## Starting design

The target is the flagellar secretion chaperone FliS from Desulfoluna, and the binder is a 63-residue minibinder with three helices. Every structure here, like every gain, loss or neutral result, is a computational estimate rather than a measurement.

Target sequence: MTPMTYSAYAASAAREDLPQDRILVMLYEGAIKFIHLAVRGIDEKRPALKGEYISKVLAILTELSAALDMERGGEIAENLAALYDYMVRRLTEANIKNDTAALREVETLIVSLKEGFAEASRIRRQSSVRQPEKPRESCGVCVAI

Starting binder: MKKKLTDDEARKYAKKALKKFKFAIKNFKDDDEFEFIIDFATKKDRGELLKFFAKEIDKKLKQ

Backbone model:
Amino acid sequence: MTPMTYSAYAASAAREDLPQDRILVMLYEGAIKFIHLAVRGIDEKRPALKGEYISKVLAILTELSAALDMERGGEIAENLAALYDYMVRRLTEANIKNDTAALREVETLIVSLKEGFAEASRIRRQSSVRQPEKPRESCGVCVAI
Amino acid sequence: MKKKLTDDEARKYAKKALKKFKFAIKNFKDDDEFEFIIDFATKKDRGELLKFFAKEIDKKLKQ
Repeated sequence: MTPMTYSAYAASAAREDLPQDRILVMLYEGAIKFIHLAVRGIDEKRPALKGEYISKVLAILTELSAALDMERGGEIAENLAALYDYMVRRLTEANIKNDTAALREVETLIVSLKEGFAEASRIRRQSSVRQPEKPRESCGVCVAI
Repeated sequence: MKKKLTDDEARKYAKKALKKFKFAIKNFKDDDEFEFIIDFATKKDRGELLKFFAKEIDKKLKQ
């Protein structure tokens, strides 16, 4: 039952052609929430809970790092790779040392990445609304371009 | 390795990378580069990650 529900969700997302920047933001938001839960695990002295959520954040960052196209992504991909590598190092250290400051540092970095992509997405949507493709499509003939 | 840095060096490198990322994303506002960066991981992990997120978020955020 539960696997069926999540499978239906995943299939729906695939059919909707969810924009990649939206998926990226969703992954970052999930990682942020998991970091908060890991901090809570440390504060409540629940190492199994802390470990679970740090592992989930590590999995997200590892997949994001593996998804980078270093050939086509250029400098942006290189910068993201460095950030993901650093965050993985800090999370691993935080897990060993129960270091909530390290967890919050990683959270801050993820928030910065999320806000960067979210802002770029908003700017693209604002540009589309403000200046739709009117000169290209609807007026290919009617206006002197 | 050249990329194997001390913790302090790694932190400084990460801070520089973040500054460059923020600059690039602001100056490439209509850049679609990152859509394809996720394609490989998204396709193989999209369903798994979305299930993972929905499951955990529903449990923790809806309290």

Binder helix 1 runs from target R89 and Y86 to A120, setting its F21 against target L80, L113 and F117. Helix 2 reaches target Q20, R72, G73 and R124, while helix 3 lies across target I23, L27 and F34. This design is the first lead.

## Variant 1

With I25D and A41F introduced, the binder's predicted affinity for the target falls. In the lead, binder I25 rests on target G116, F117 and A120, and binder A41 grazes target A67. The variant cannot be placed reliably, so the cause is uncertain, though a charged aspartate seems ill suited to that nonpolar patch. Neither mutation is kept.

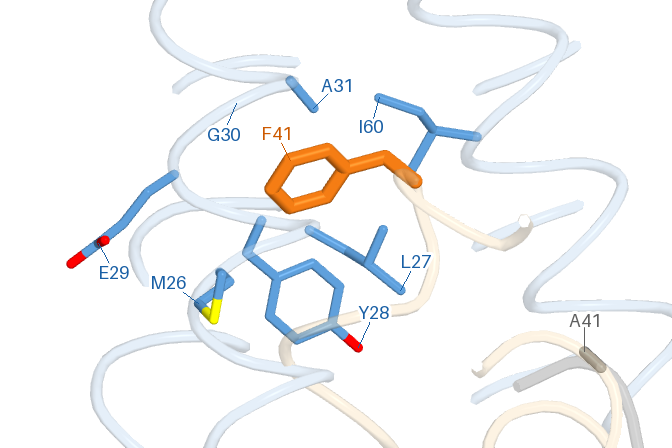
A41F laid onto the lead's pose, with the old side chain gray, the new one orange and target residues, including M26, L27 and I60, blue. These views use one predicted model apiece and draw its polar contacts as dashes; only those that persist from model to model count as bonds in the text.

## Variant 2

Introducing R11M, L18T and I37V lowers the modelled affinity, and the lead stands. Beforehand, binder R11 lies against target Y86, binder L18 meets target L83 and S112, and binder I37 has no lasting contact. No dependable pose emerges, but a shorter, polar threonine may cover target L83 poorly.

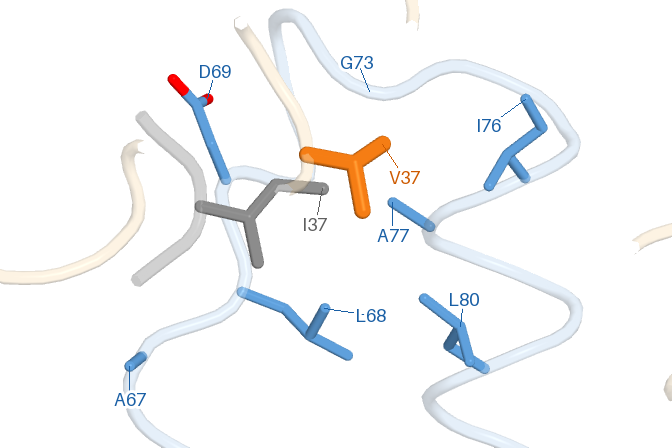
Binder I37V with target L68, D69, I76 and L80.

## Variant 3

With A14L and T42Q, affinity is expected to decrease. In the lead, binder A14 sits against target Y86, and binder T42 hydrogen-bonds to target Q20. Both replacements are longer and might crowd these sites, although the variant's placement is too uncertain to tell. Both are dropped.

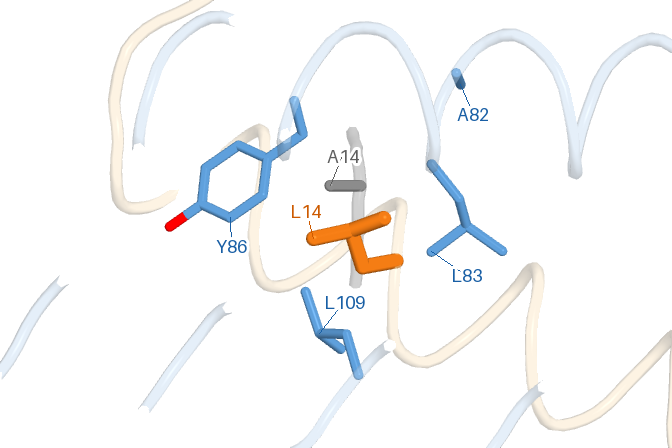
Binder A14L with target A82, L83, Y86 and L109.

## Variant 4

With L5F, F53L and E56L introduced, predicted affinity holds about steady. Binder position 5 keeps its hydrogen bond to target R89, which is made through the backbone, and binder L53 still meets target M26 and L27. Binder L56 gives up a salt bridge to target K56 but finds nonpolar contact with target I60, possibly an even trade. The starting design remains the current lead.

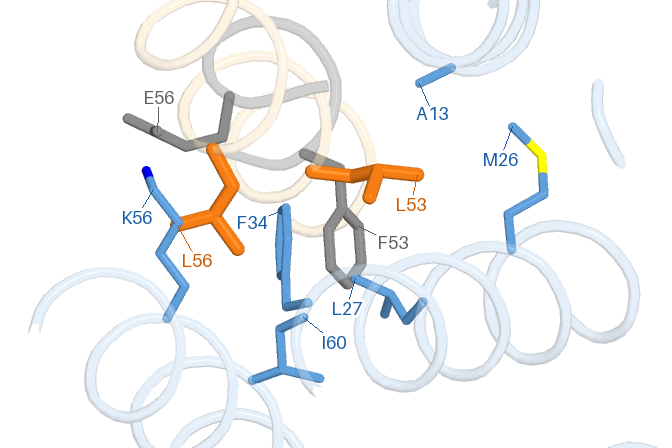
F53L and E56L, with the old binder laid onto the new pose, beside target M26, L27, F34, K56 and I60.

## Variant 5

Introducing L5R, K20Q and E35D reduces the computed affinity, so none is kept. The lead has salt bridges from binder K20 to target E75 and from binder E35 to target R124. Glutamine removes the charge from the former and aspartate shortens the reach of the latter, but without a trustworthy pose these are only candidate causes.

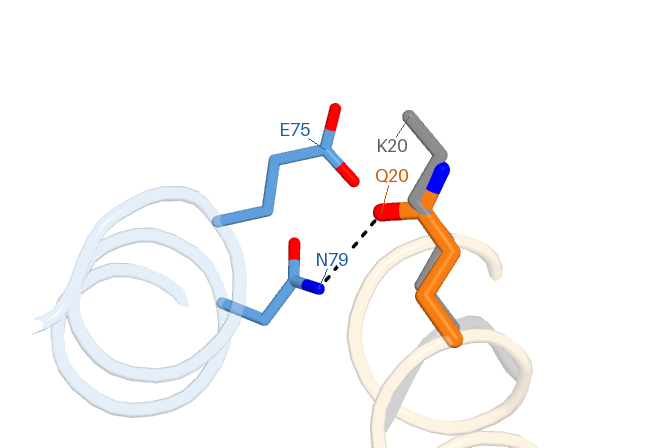
Binder K20Q with target E75 and N79.

## Variant 6

With F28V, F40A and E56L, affinity is predicted to increase greatly. Binder F40 has no stable contact, whereas A40 forms a backbone-to-backbone hydrogen bond with target D69 and nestles against target G73 and I76. Binder position 28 stays out of contact, and position 56 leaves target F34 and K56.

The binder appears to reseat: its F34 reaches target D21, its K43 meets target A67 and L68, and its E35 loses the salt bridge to target R124. Removing the ring at binder position 40 plausibly lets helix 2 approach the target's loop, though that mutation is not tested alone. This variant becomes the current lead.

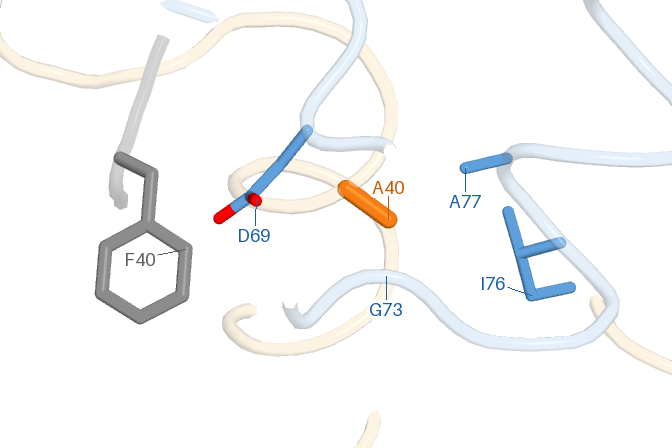
F40A, with the old binder laid onto the new pose, beside target D69, G73, I76 and A77.

## Variant 7

With D39N, R46S and F53L introduced, modelled affinity stays about level. Binder position 39 remains marginal, binder S46 lacks arginine's salt bridge to target E63, and binder L53 no longer reaches target A59 or I60. A new nonpolar contact between binder L50 and target L27 may compensate. The lead is unchanged.

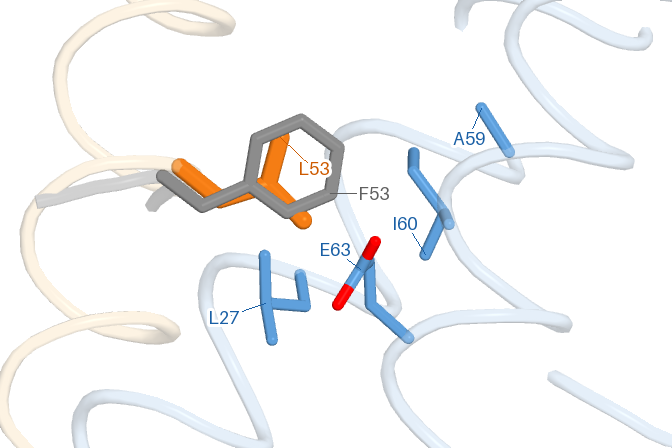
Binder F53L with target L27, A59, I60 and E63.

## Variant 8

Introducing I37F and L61I keeps predicted affinity roughly where it is. Binder F37 retains target I76 and extends to target F117, while binder I61 loses leucine's hold on target G30, K33 and F34. The gain on helix 2 may cancel the loss on helix 3. Neither mutation is carried forward.

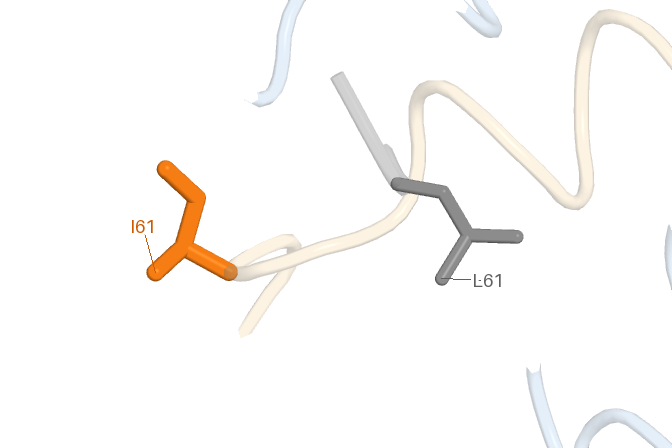
L61I, with the old binder laid onto the new pose and no target residue close enough to draw.

## Variant 9

Given R11I, A17T and F21M, affinity is expected to drop. Binder I11 still touches target Y86 but cannot form arginine's salt bridge to target E105. Binder M21 shifts from target L113 and F117 toward I76 and N79, while binder T17 keeps alanine's partners. Losing the charge pair, the aromatic packing or both could account for the result. The lead stands.

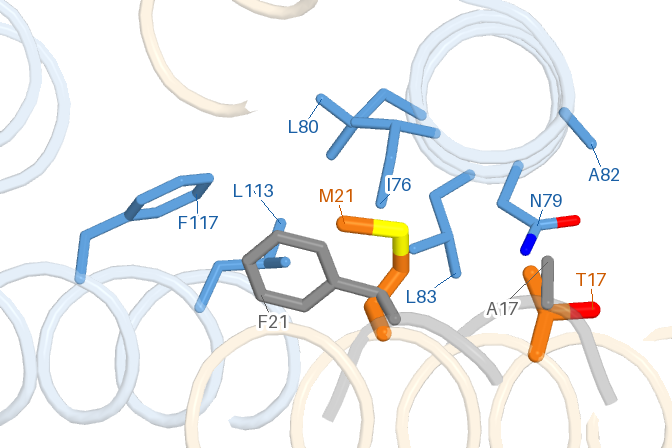
Binder F21M and A17T with target N79, L80, L83, L113 and F117.

## Variant 10

With A14V and A17S introduced, computed affinity is about the same. Binder V14 keeps target Y86 and adds target L83, just as binder S17 lets go of that leucine and retains target N79. These modest changes seem to redistribute the packing without improving it, and the lead is retained.

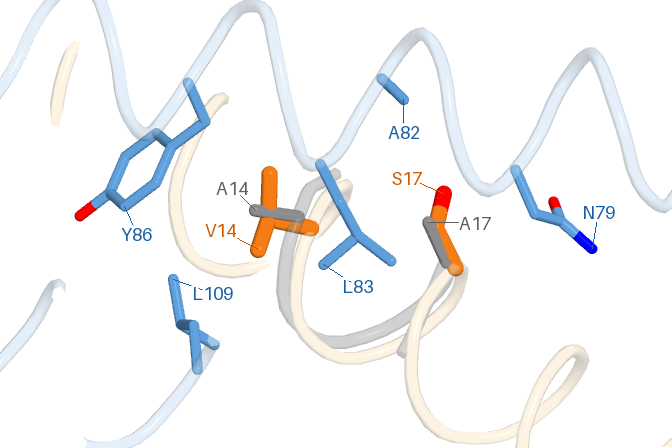
Binder A17S and A14V with target N79, A82, L83 and Y86.

## Variant 11

Introducing A40I, A41I and D58N lowers predicted affinity. Binder I40 preserves the backbone bond to target D69, binder I41 adds target L24, L68 and L80, and binder N58 trades target M26 for a hydrogen bond to target S7. However, binder A10, A17 and F36 lose contact with target R89, L83 and G73, respectively. Extra bulk on helix 2 may disturb the wider fit. The variant is set aside.

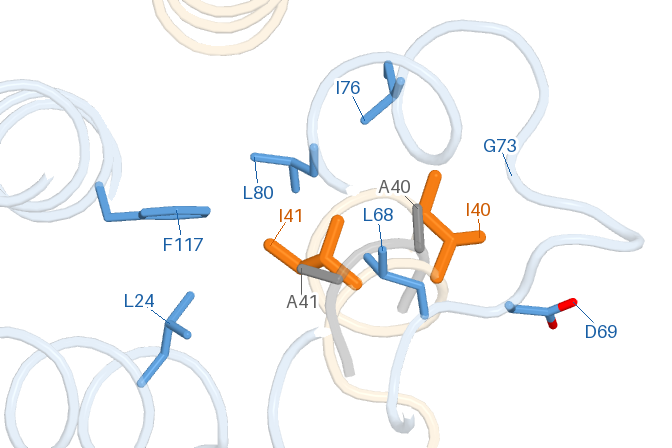
Binder A40I and A41I with target L24, L68, D69, I76 and F117.

## Variant 12

With D7P and K62N, affinity is expected to stay put. Proline removes binder D7's salt bridge to target R89, but also its unfavorable closeness to the negative target E93, so the effects may offset each other. Binder position 62 has no lasting contact in either form. The lead does not change.

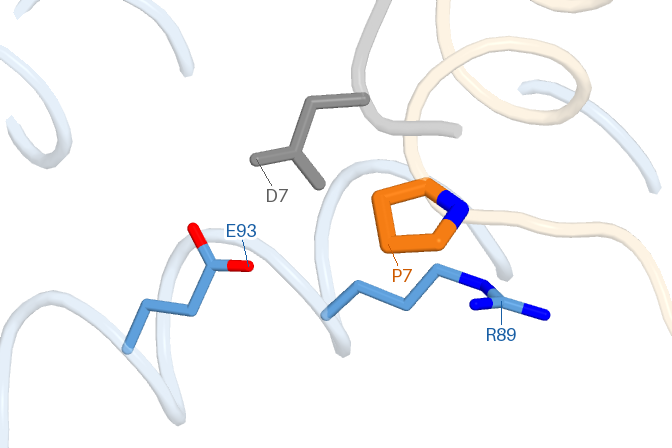
Binder D7P with target R89 and E93.

## Variant 13

With K22A, I25V and F34G introduced, modelled affinity falls. Binder F34 spans target D21, A120, S121 and R124, a surface that glycine scarcely reaches. Binder V25 loses target F117 and A120, and binder A22 gives up only a glancing contact. Replacing a broad ring with a helix-weakening glycine is a likely cause, though not an isolated one. None is kept.

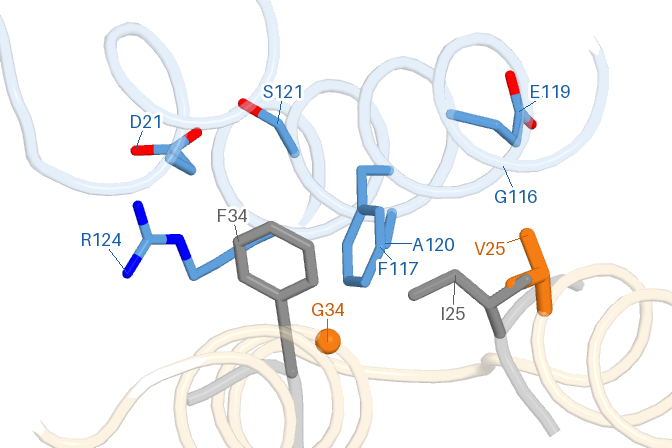
Binder I25V and F34G with target D21, G116, F117, A120 and R124.

## Variant 14

Introducing A14K, A41G and R46K sharply lowers predicted affinity. In the lead, binder A14 and A41 rest on target Y86 and F117, respectively, and binder R46 pairs with target E63. The variant has no reliable placement. A long, charged lysine may fit poorly at binder position 14, and glycine may loosen helix 2. The lead stands.

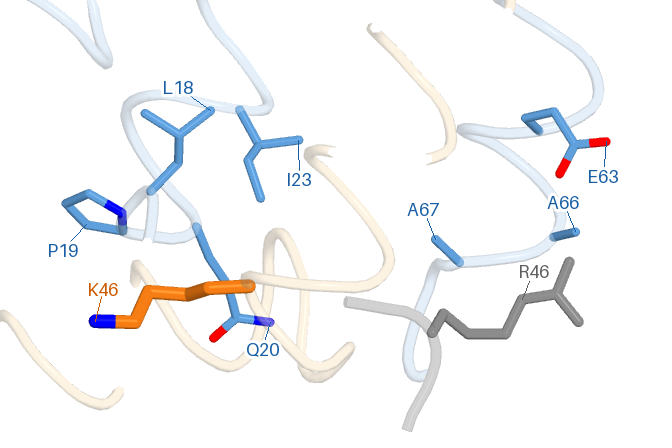
R46K laid onto the lead's pose, with target Q20, I23, E63, A66 and A67.

## Variant 15

Given R11Y, V28Q and A41V, affinity is predicted to decrease steeply. Binder Y11 touches target E105 without the former salt bridge, and binder Q28 only brushes the target. Binder V41 adds target L68 and L80, but neighboring binder A40 comes away from target G73 and I76. Even valine may be large enough to lift helix 2. The variant is dropped.

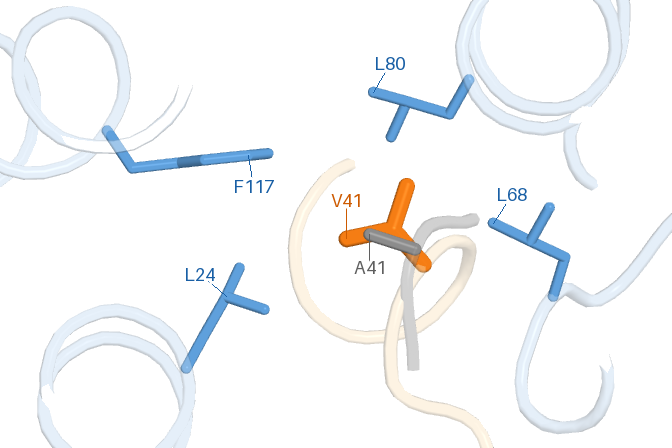
Binder A41V with target L24, L68, L80 and F117.

## Variant 16

With I38N, A41Y and Q63Y introduced, computed affinity falls a long way. Binder Y41 reaches among target L24, L64, L68 and L80 and hydrogen-bonds to target Y84, while binder Y63 finds target L37. Yet binder N38 largely abandons isoleucine's contacts with target Q20, D21 and F117, and binder I37 loses target I76. Filling one pocket apparently fails to repay the disruption around it. The lead is retained.

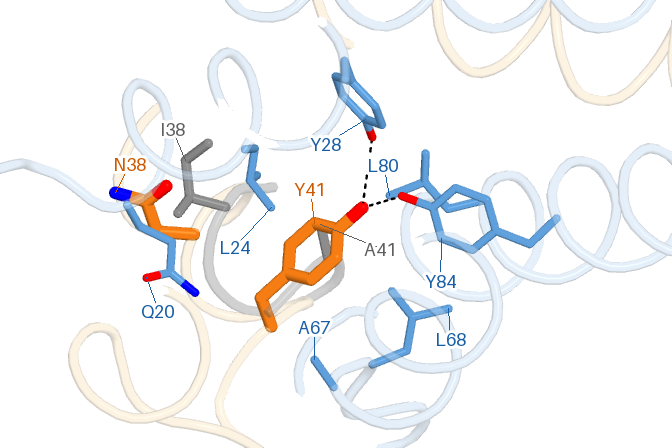
Binder A41Y and I38N with target Q20, L24, L68, L80 and Y84.

## Variant 17

Introducing I25A and F53Y raises predicted affinity. Binder A25 keeps only target G116, and binder Y53 leaves target L27 while staying on target A59, I60 and E63. The gains lie elsewhere: binder F21, V28 and F36 now meet target G116, A120 and I76, respectively. Alanine may let helix 1 settle closer, although its effect cannot be separated from the tyrosine's. Both mutations enter the current lead.

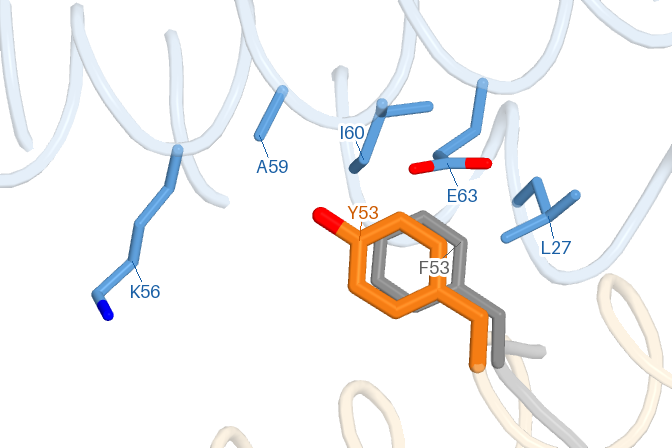
Binder F53Y with target L27, K56, A59, I60 and E63.

## Variant 18

With M1G, A17S and D31E, affinity is expected to increase. The mutated sites do not explain why: binder position 1 stays off the target, binder S17 loses target L83, and binder E31 loses aspartate's salt bridge to target R124. Indirect gains may matter, as binder K22 forms a salt bridge with target E115, and binder V28 and F34 reach target I123. All three mutations are carried forward.

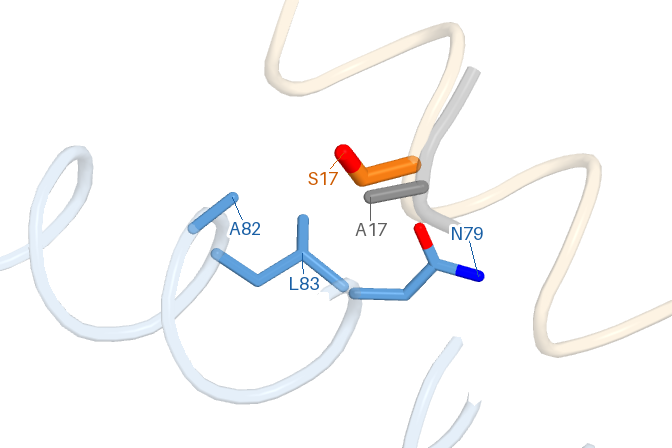
Binder A17S with target N79, A82 and L83.

## Final design

Variant 18 is the best design overall, with a confidently modelled interface and predicted binding far better than the start's. It carries M1G, A17S, I25A, F28V, D31E, F40A, F53Y and E56L.

Final binder: GKKKLTDDEARKYAKKSLKKFKFAAKNVKDEDEFEFIIDAATKKDRGELLKFYAKLIDKKLKQ

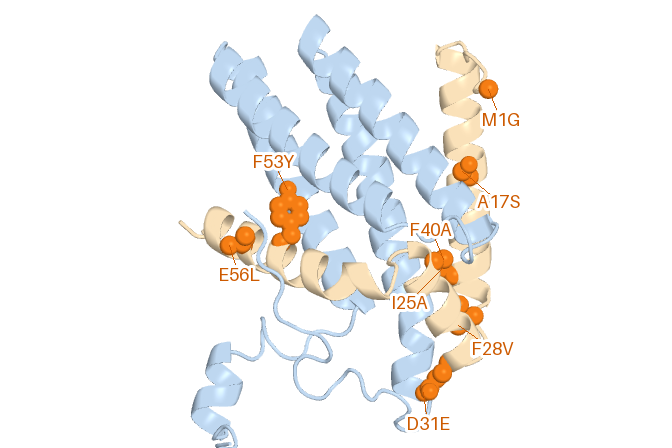
The whole final complex, with the target pale blue, the binder pale orange and side chains that differ from the start as orange spheres.

## What this target wants

Because the mutations come in groups, preferences at single positions are inferences. On binder helix 1, the predictions favor an aromatic F21 against target L80, L113 and F117, a nonpolar L18 on target L83, and a positive R11 that lies on target Y86 while pairing with target E105. Small side chains suit binder positions 14, 17 and 25.

On binder helix 2, they favor substantial nonpolar residues at 34, 37 and 38, followed by alanines at 40 and 41. That arrangement accompanies backbone hydrogen bonds from binder A40 to target D69 and from binder K43 to target A67. Helix 3 covers target L27, I60 and F34 using binder L50, Y53, I57 and L61, and seems more tolerant of substitution.

The predictions argue against charge at binder positions 14 and 25, and against stripping nonpolar bulk from 21, 34 or 38. Most consistently, they disfavor replacing binder A41: every variant that does so fares worse, even when the new side chain touches more of the target.